Designing a minibinder against a pineapple peptidylprolyl isomerase

The target, a peptidylprolyl isomerase from Ananas comosus: MGVEKQILKPGDGPKPVKGQTVTVHCTGFGKDGDLSKKFWSTKDPGQEPFSFKIGMGSVIKGWDEGVLGMQVGEIARLQCTPDYAYGAGGFSTWGIRPNSVLIFEIEVLRAQ

The starting design, a 72-residue minibinder: QEEEEAREVLEFIQEQLRKIMRKFRRARGGSAEAKENLMQQLAFLLMLVMAFMRRRREEEEEEEEEEEEYSQ

Modelled complex:
Amino acid sequence: MGVEKQILKPGDGPKPVKGQTVTVHCTGFGKDGDLSKKFWSTKDPGQEPFSFKIGMGSVIKGWDEGVLGMQVGEIARLQCTPDYAYGAGGFSTWGIRPNSVLIFEIEVLRAQ
Amino acid sequence: QEEEEAREVLEFIQEQLRKIMRKFRRARGGSAEAKENLMQQLAFLLMLVMAFMRRRREEEEEEEEEEEEYSQ
């Protein structure tokens, strides 16, 4: 329950430490309650890799816990229960309904 | 300690917002595609703000529950 990780490509670097700035590519799925529908990606034209401070509550709980366990260079699929994503509130701007399960395919590019 | 961490997250969010606003100013005469790309970045930042505020509220509730347990 919470976040479930499937490694797609193993990493060869260290795992992030709480408080570090982690930079990732990410593709999010779960638009309109459909786990096959993308709602956003850093790889879309005009987008860029995203950086955040890991373990600090700056992102949804599924990312904080899931990415903290990922090595630099790792690509993984994180399936997040609603409590670990946007809960009962959702995020309607991107079609994330209340109580949505979300899938994120995340590549950790660096941690510093 | 928790207030310092929240302050750091807020400063990070503010810095990201400043970067996006600079990009909007540079794109004032730009294409519709460039503006749409910036709107997507802004939407993602708003998603981060919502996540931050939800987690801060949850942490405040946990602290209140712990204090009540200790006092009686």

The site on the target included an aromatic patch (Phe39, Trp40, Phe50, Tyr86, Phe91 and Trp94), a loop from Met56 to Ile60, and charged residues such as Lys18, Glu48, Lys53 and Asp83. All structures and outcomes here were computed, and none was tested by experiment. Each trial was made from, and compared with, the best design so far, called the reference.

Trial 1. The binder's second helix received isoleucine in place of Ala43, glutamine in place of Leu48 and asparagine in place of Arg55. The starting design could not be placed reliably on the target, so the old residues had no known partners. The predicted effect on binding was positive, and this variant became the reference. Ile43 lay against the target's Phe91, Thr93 and Trp94, Gln48 met its Phe50, and Asn55 hydrogen-bonded to the backbone of its Gly57 and Val59. A larger hydrophobic group beside aromatic rings and an amide beside a loop both made chemical sense, though their contributions could not be separated.

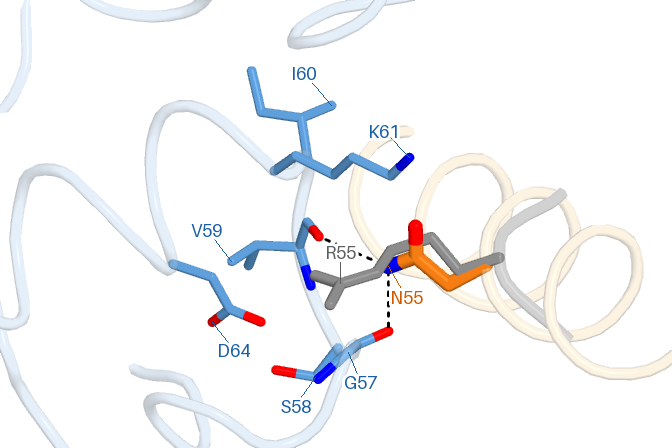
Asparagine in place of Arg55 near the target's Gly57 to Lys61, with the old side chain gray, the new one orange and target residues blue. Each close-up shows one of several predicted models, with close polar atoms joined by dashes; some don't hold up in repeat predictions, and the text doesn't count them.

Trial 2. Histidine went in place of Gln41, which hydrogen-bonded to the target's Gly46 backbone and touched its Glu48, and glutamate in place of Gln48, which rested on the target's Phe50. When it came to this pair, predicted binding got far worse. The model no longer settled on a placement. A negative charge beside an aromatic ring may have been costly, but histidine could also have been responsible.

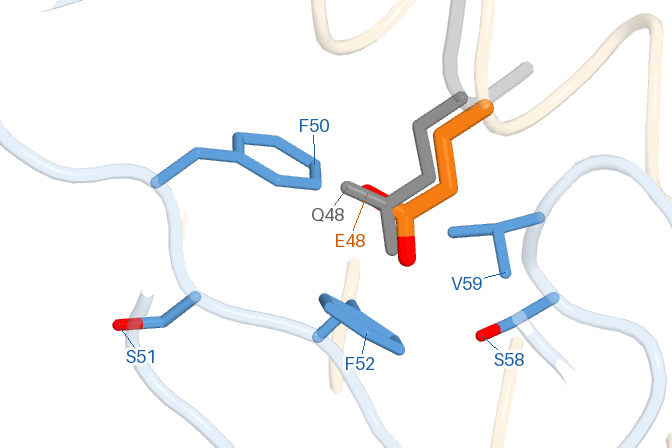
Glutamate in place of Gln48, with the target's Phe50, Ser58 and Val59.

Trial 3. Tyrosine was tried in place of Phe44, which touched the target's Trp40, Phe50 and Trp94, with methionine in place of Arg54, which hydrogen-bonded to the target's Asp83 backbone. Predicted binding by this variant resembled that of the reference, which was retained. Tyr44 touched the target's Trp40 and Gln47, Met54 found its Tyr86, and Ile43 lost its Phe91 and Thr93. Gains and losses may have cancelled.

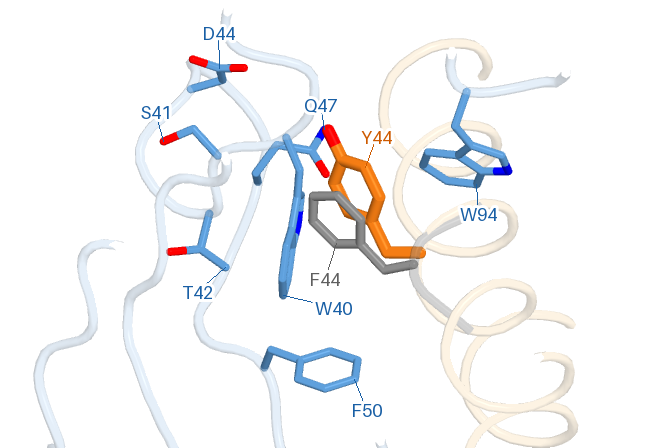
Tyrosine in place of Phe44, with the target's Trp40, Gln47, Phe50 and Trp94.

Trial 4. Asparagine went in place of Ile43, which lay against the target's Phe91, Thr93 and Trp94, and valine in place of Leu46, also beside that Phe91. The computed effect on binding was neutral, and neither was kept. Asn43 touched only the target's Trp94, while Val46 still reached its Phe91. This edge of the aromatic patch seemed tolerant of change.

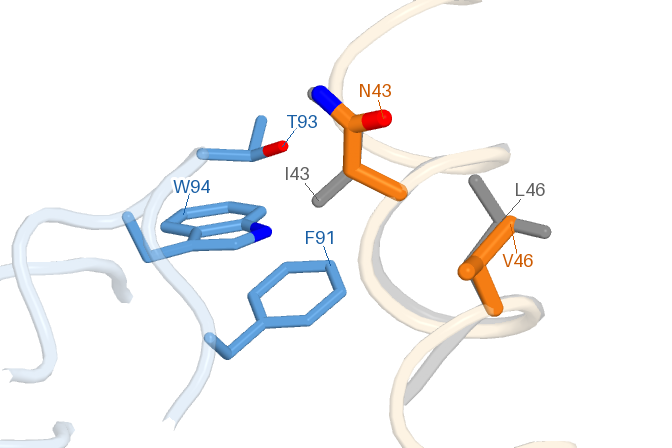
Asparagine in place of Ile43 and valine in place of Leu46, with the target's Phe91, Thr93 and Trp94.

Trial 5. The substitutions were threonine in place of Asn37, which met the target's Gly46 and Gln47, and arginine in place of Gln41, next to the target's Gly46 and Glu48. Here, predicted binding got worse. Both positions kept their contacts, and Arg41 added a salt bridge to the target's Glu48, but Asn55 no longer nestled against the target's Gly57. The contacts did not clearly explain the decline, a reminder that a new salt bridge need not bring a net gain.

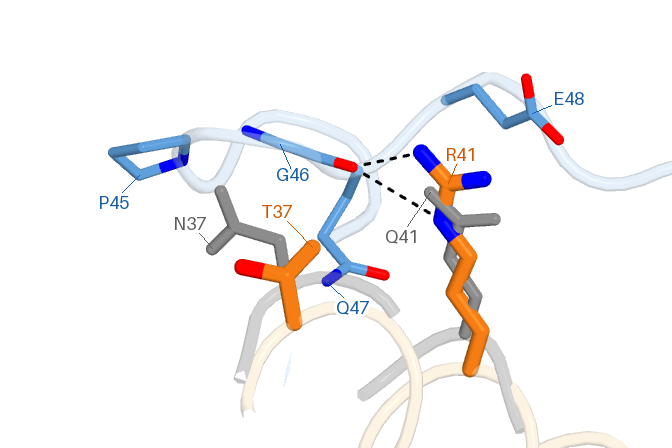
Arginine in place of Gln41 and threonine in place of Asn37, with the target's Pro45 to Glu48.

Trial 6. In the first helix, aspartate went in place of Glu5, which paired with the target's Lys18 and touched its Met56. In the second, asparagine went in place of Gln41, bonded to the target's Gly46, and valine in place of Ile43, on the aromatic patch. Modelled binding by this variant trailed that of the reference. Asp5 kept its contacts and the binder's Phe52 gained the target's Ser58, but Asn41 lost the hydrogen bond and Val43 lost the target's Thr93. Asparagine was probably too short to reach the backbone.

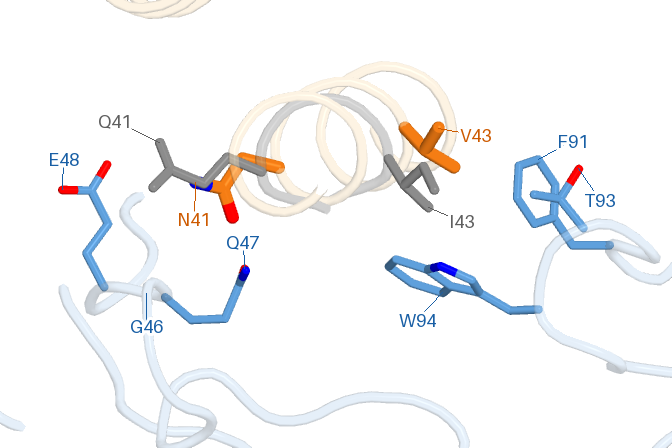
Valine in place of Ile43 and asparagine in place of Gln41, with the target's Gly46, Glu48, Phe91 and Trp94.

Trial 7. Alanine was put in place of Leu46, which touched the target's Phe91, and tyrosine in place of Arg54, bonded to the target's Asp83 backbone. The predicted effect on binding was negative. Neither new residue held a lasting contact, and Gln48 left the target's Phe50. Valine and methionine at these positions had been tolerated while still touching the target, so losing contact altogether was a plausible cause.

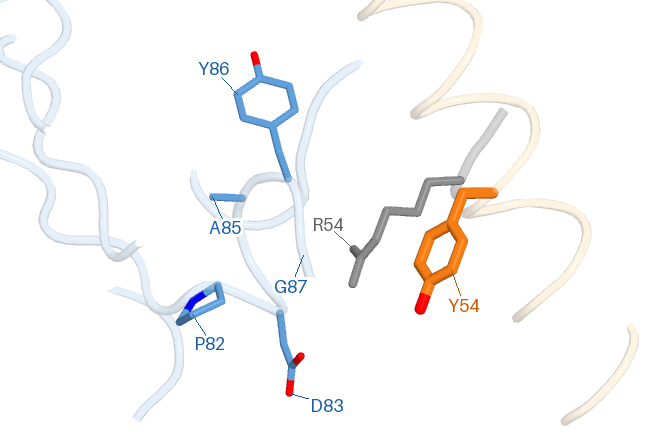
Tyrosine in place of Arg54, with the target's Asp83, Ala85 and Tyr86.

Trial 8. Leucine went in place of Val9, which touched the target's Met56 and Ser58; glutamine in place of Phe44, among the target's aromatic rings; and valine in place of Met47, which lay against the target's Tyr86, Phe91 and Trp94. With these, predicted binding got worse. Leu9 traded the target's Met56 for its Lys53, Gln44 kept the same neighbors, and Val47 lost the target's Trp94 and a backbone hydrogen bond to its Tyr86. Elsewhere, the binder's Phe52 gained a backbone bond, while Glu8 and Ala51 lost contacts. A polar group at 44 and a shorter one at 47 may both have suited the aromatic patch poorly.

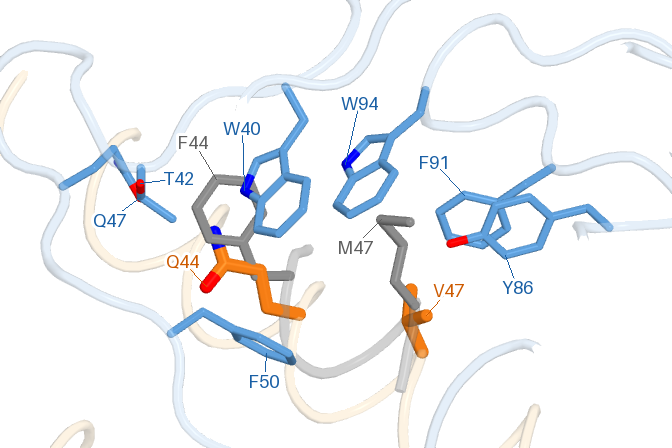
Glutamine in place of Phe44 and valine in place of Met47, with the target's Trp40, Phe50, Tyr86, Phe91 and Trp94.

Trial 9. Methionine was tried in place of Phe44, against the target's Trp40, Phe50 and Trp94, with glutamine in place of Met50, against the target's Phe91. Predicted binding by this variant surpassed that of the reference, and both substitutions were carried forward. Met44 kept the same partners. Gln50 touched the target's Tyr86 and Phe91 and hydrogen-bonded to its Gly90 backbone. Flexible methionine may have fitted between the rings more easily, while glutamine could serve both ring faces and backbone.

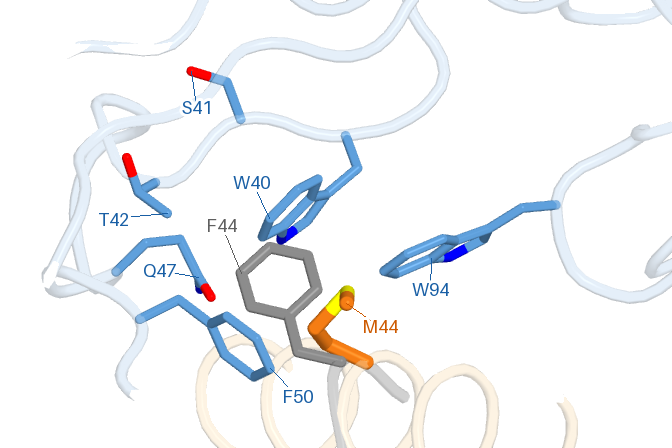
Methionine in place of Phe44, with the target's Trp40, Phe50 and Trp94.

Trial 10. Histidine went in place of Glu8, which paired with the target's Lys53; isoleucine in place of Val9, beside the target's Met56 and Ser58; and glutamine in place of Asn55, bonded to the target's Gly57 and Val59 backbone. The computed effect on binding was strongly negative, and the binder's placement became uncertain. Removing the acid or lengthening the amide could each have broken a polar anchor.

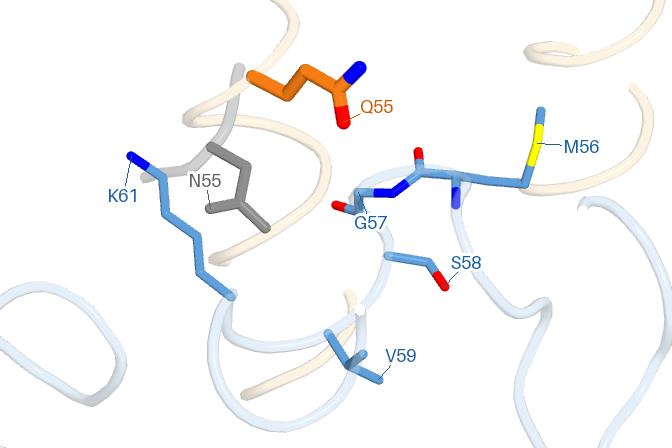
Glutamine in place of Asn55, with the target's Gly57, Ser58 and Val59.

Trial 11. Alanine went in place of Val9, beside the target's Met56 and Ser58; aspartate in place of Gln48, which touched the target's Phe50 and by now hydrogen-bonded to its Ser58 backbone; and methionine in place of the binder's Phe52, also against that Ser58. This time, predicted binding got far worse. No dependable arrangement emerged. As in trial 2, an acid at 48 was a suspect, although it was never tested alone.

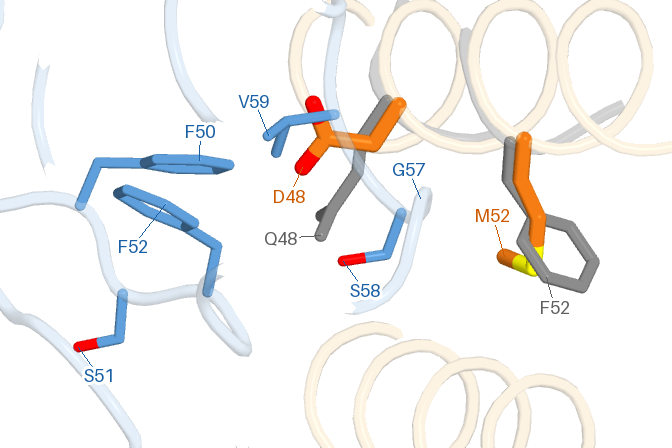
Aspartate in place of Gln48 and methionine in place of the binder's Phe52, with the target's Phe50, Ser58 and Val59.

Trial 12. The binder received arginine in place of Lys19, which had no regular partner, and glutamine in place of Asn37, which met the target's Gly46 and Gln47. Modelled binding surpassed that of the reference, and this variant took over. Arg19 formed a salt bridge with the target's Glu48, Gln37 additionally reached its Pro45, and Arg54 paired with its Asp83. The longer reach of both new side chains probably helped.

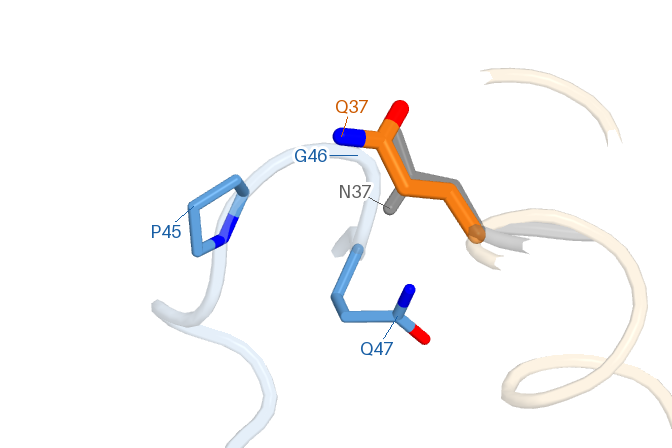
Glutamine in place of Asn37, with the target's Pro45, Gly46 and Gln47.

Trial 13. Aspartate went in place of Glu5, paired with the target's Lys18; aspartate in place of Gln40, which grazed the target's Gln47 and Trp94; and glycine in place of Ala51, which rested on the target's Val59, Ile60 and Tyr86. The predicted effect on binding was positive, giving a new reference. Asp5 and Asp40 behaved like their predecessors, Gly51 only brushed its neighbors, and Arg54 lost its salt bridge. However, Met47 gained the target's Phe39 and Ile96, and Gln48 its Val59. Glycine usually destabilizes a helix, but removing a methyl group may have let this one sit closer.

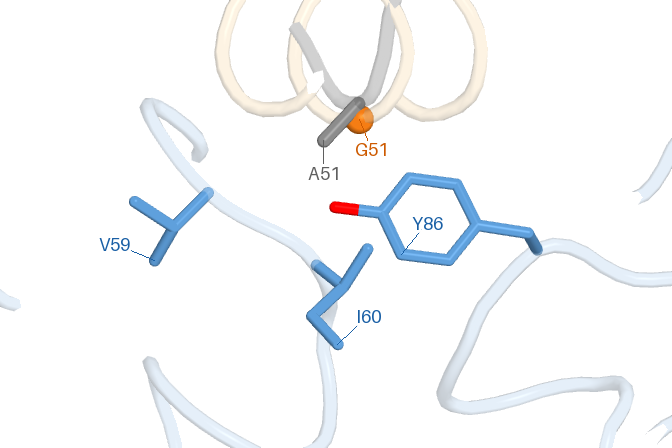
Glycine in place of Ala51, with the target's Val59, Ile60 and Tyr86.

Trial 14. Lysine went in place of Gln16, and alanine in place of both Glu59 and Glu67, none of which consistently touched the target. As for binding, the prediction stayed about where it was, and so did the reference. Lys16 hydrogen-bonded to the target's Ser51 backbone, but Arg19 lost its salt bridge, perhaps an even trade. The alanines remained off the interface.

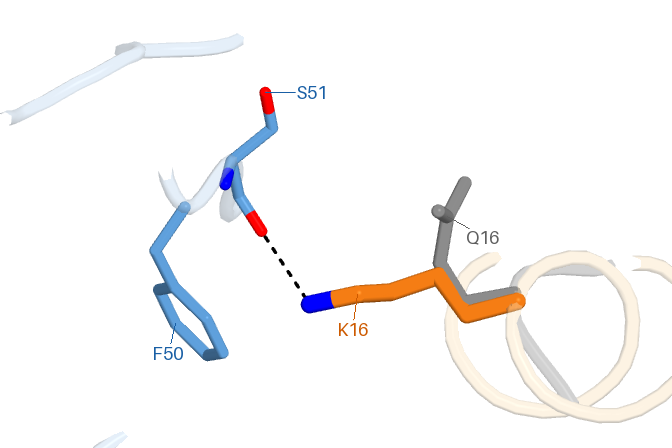
Lysine in place of Gln16, with the target's Phe50 and Ser51.

Trial 15. Lysine in place of Gln16 was paired with valine in place of Ala27, another residue without a target partner. Predicted binding resembled that of the reference, and neither was adopted. Val27 stayed clear of the target. Lys16 again bonded to the target's Ser51, this time with no loss elsewhere, so that bond appeared to be worth little.

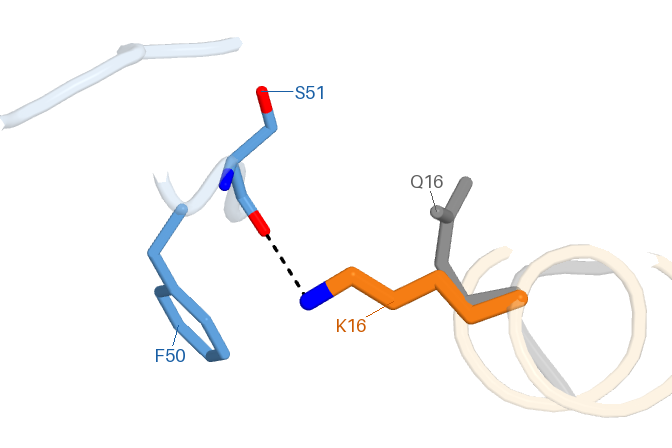
Lysine in place of Gln16, beside the target's Phe50 and Ser51.

Trial 16. Lysine in place of Gln16 was combined with phenylalanine in place of Met44, which touched the target's Trp40, Phe50 and Trp94. The computed effect on binding was negative. Lys16 made its usual bond, and Phe44 kept methionine's partners. Since Lys16 had appeared neutral, phenylalanine was the likely cause, perhaps through its rigid shape.

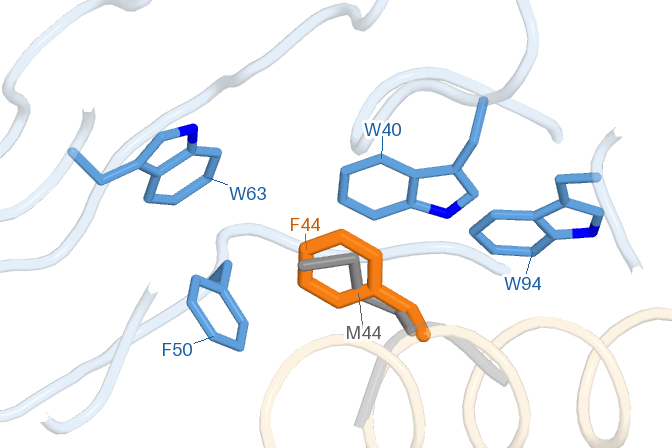
Phenylalanine in place of Met44, with the target's Trp40, Phe50, Trp63 and Trp94.

Trial 17. Arginine went in place of Glu11, which lay off the interface, with phenylalanine in place of Met44 in the aromatic patch. For this pair, predicted binding got worse. Arg11 found no partner. Phe44 additionally touched the target's Trp63, but Met47 lost the target's Ile96 and Gln48 its bond to the target's Ser58. The ring may have propped the helix away from the surface.

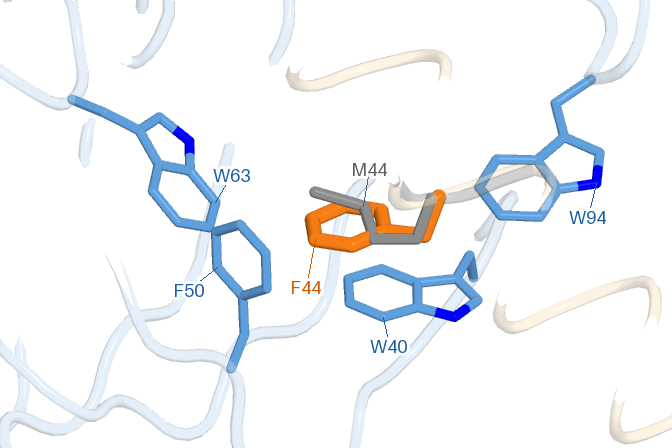
Phenylalanine in place of Met44, among the target's Trp40, Phe50, Trp63 and Trp94.

Trial 18. Tryptophan in place of Glu2, which had no stable contact, accompanied phenylalanine in place of Met44. Modelled binding trailed that of the reference by a wide margin. Phe44 again reached the target's Trp63 while Met47 lost its Ile96. Trp2 stayed away from the target, so the contacts did not explain the size of the drop.

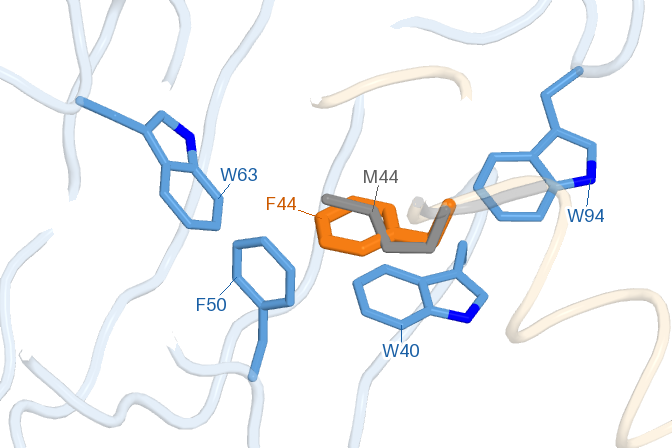
Phenylalanine in place of Met44, near the target's Trp40, Phe50, Trp63 and Trp94.

Trial 19. Tyrosine went in place of Met47, which lay among the target's Phe39, Tyr86, Phe91, Trp94 and Ile96, and methionine in place of Gln50, bonded to the target's Gly90 backbone. The predicted effect on binding was strongly negative. Tyr47 gained the target's Ile60 but lost its Phe39 and Ile96. Met50 could not replace the hydrogen bond and only skimmed the nearby rings, and Gln48 and Arg54 also lost hydrogen bonds to the target's backbone. Tyrosine may have been too bulky, though the two substitutions could not be disentangled.

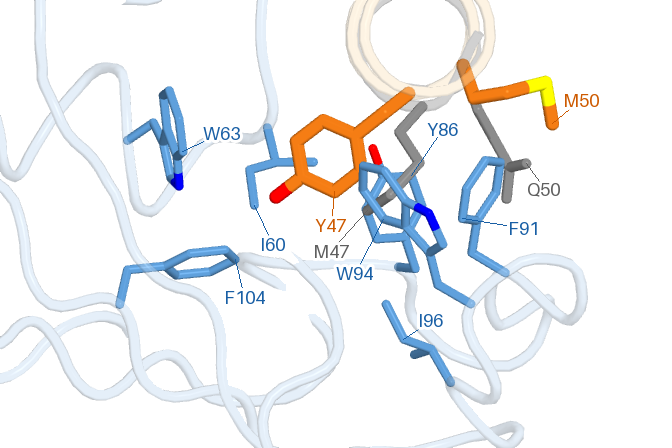
Tyrosine in place of Met47 and methionine in place of Gln50, with the target's Ile60, Tyr86, Phe91, Trp94 and Ile96.

The best design overall came from trial 13 and included the substitutions of trials 1, 9 and 12. It had a confidently modelled interface and was predicted to bind far better than the start.

Its sequence: QEEEDAREVLEFIQEQLRRIMRKFRRARGGSAEAKEQLMDQLIMLLMQVQGFMRNRREEEEEEEEEEEEYSQ

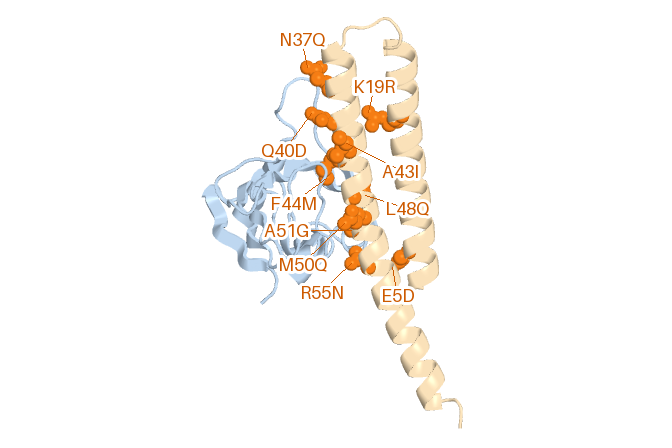
The final complex, with the target pale blue, the binder pale orange and side chains that differ from the start as orange spheres.

For the target's aromatic patch, the predictions favor flexible hydrophobic side chains, namely methionine at binder positions 44 and 47, with Ile43 at a more tolerant edge and a very small residue at 51. Around this core they favor neutral amides that reach the target's backbone: glutamine at 41, 48 and 50, and asparagine at 55. Gln37 and Arg54 extend this rim. From the first helix, the favored design sets acids at 5 and 8 against the target's Lys18 and Lys53, bases at 19 and 23 against its Glu48, and Val9 and Phe12 against the surface around its Met56 and Phe52.

The predictions argue most consistently against phenylalanine in place of Met44. With less certainty, because the substitutions came in groups, they also disfavor acids at 48, valine or tyrosine at 47, and changes to Gln41 or Asn55. An added contact was no guarantee of a predicted gain, especially when neighboring residues lost theirs.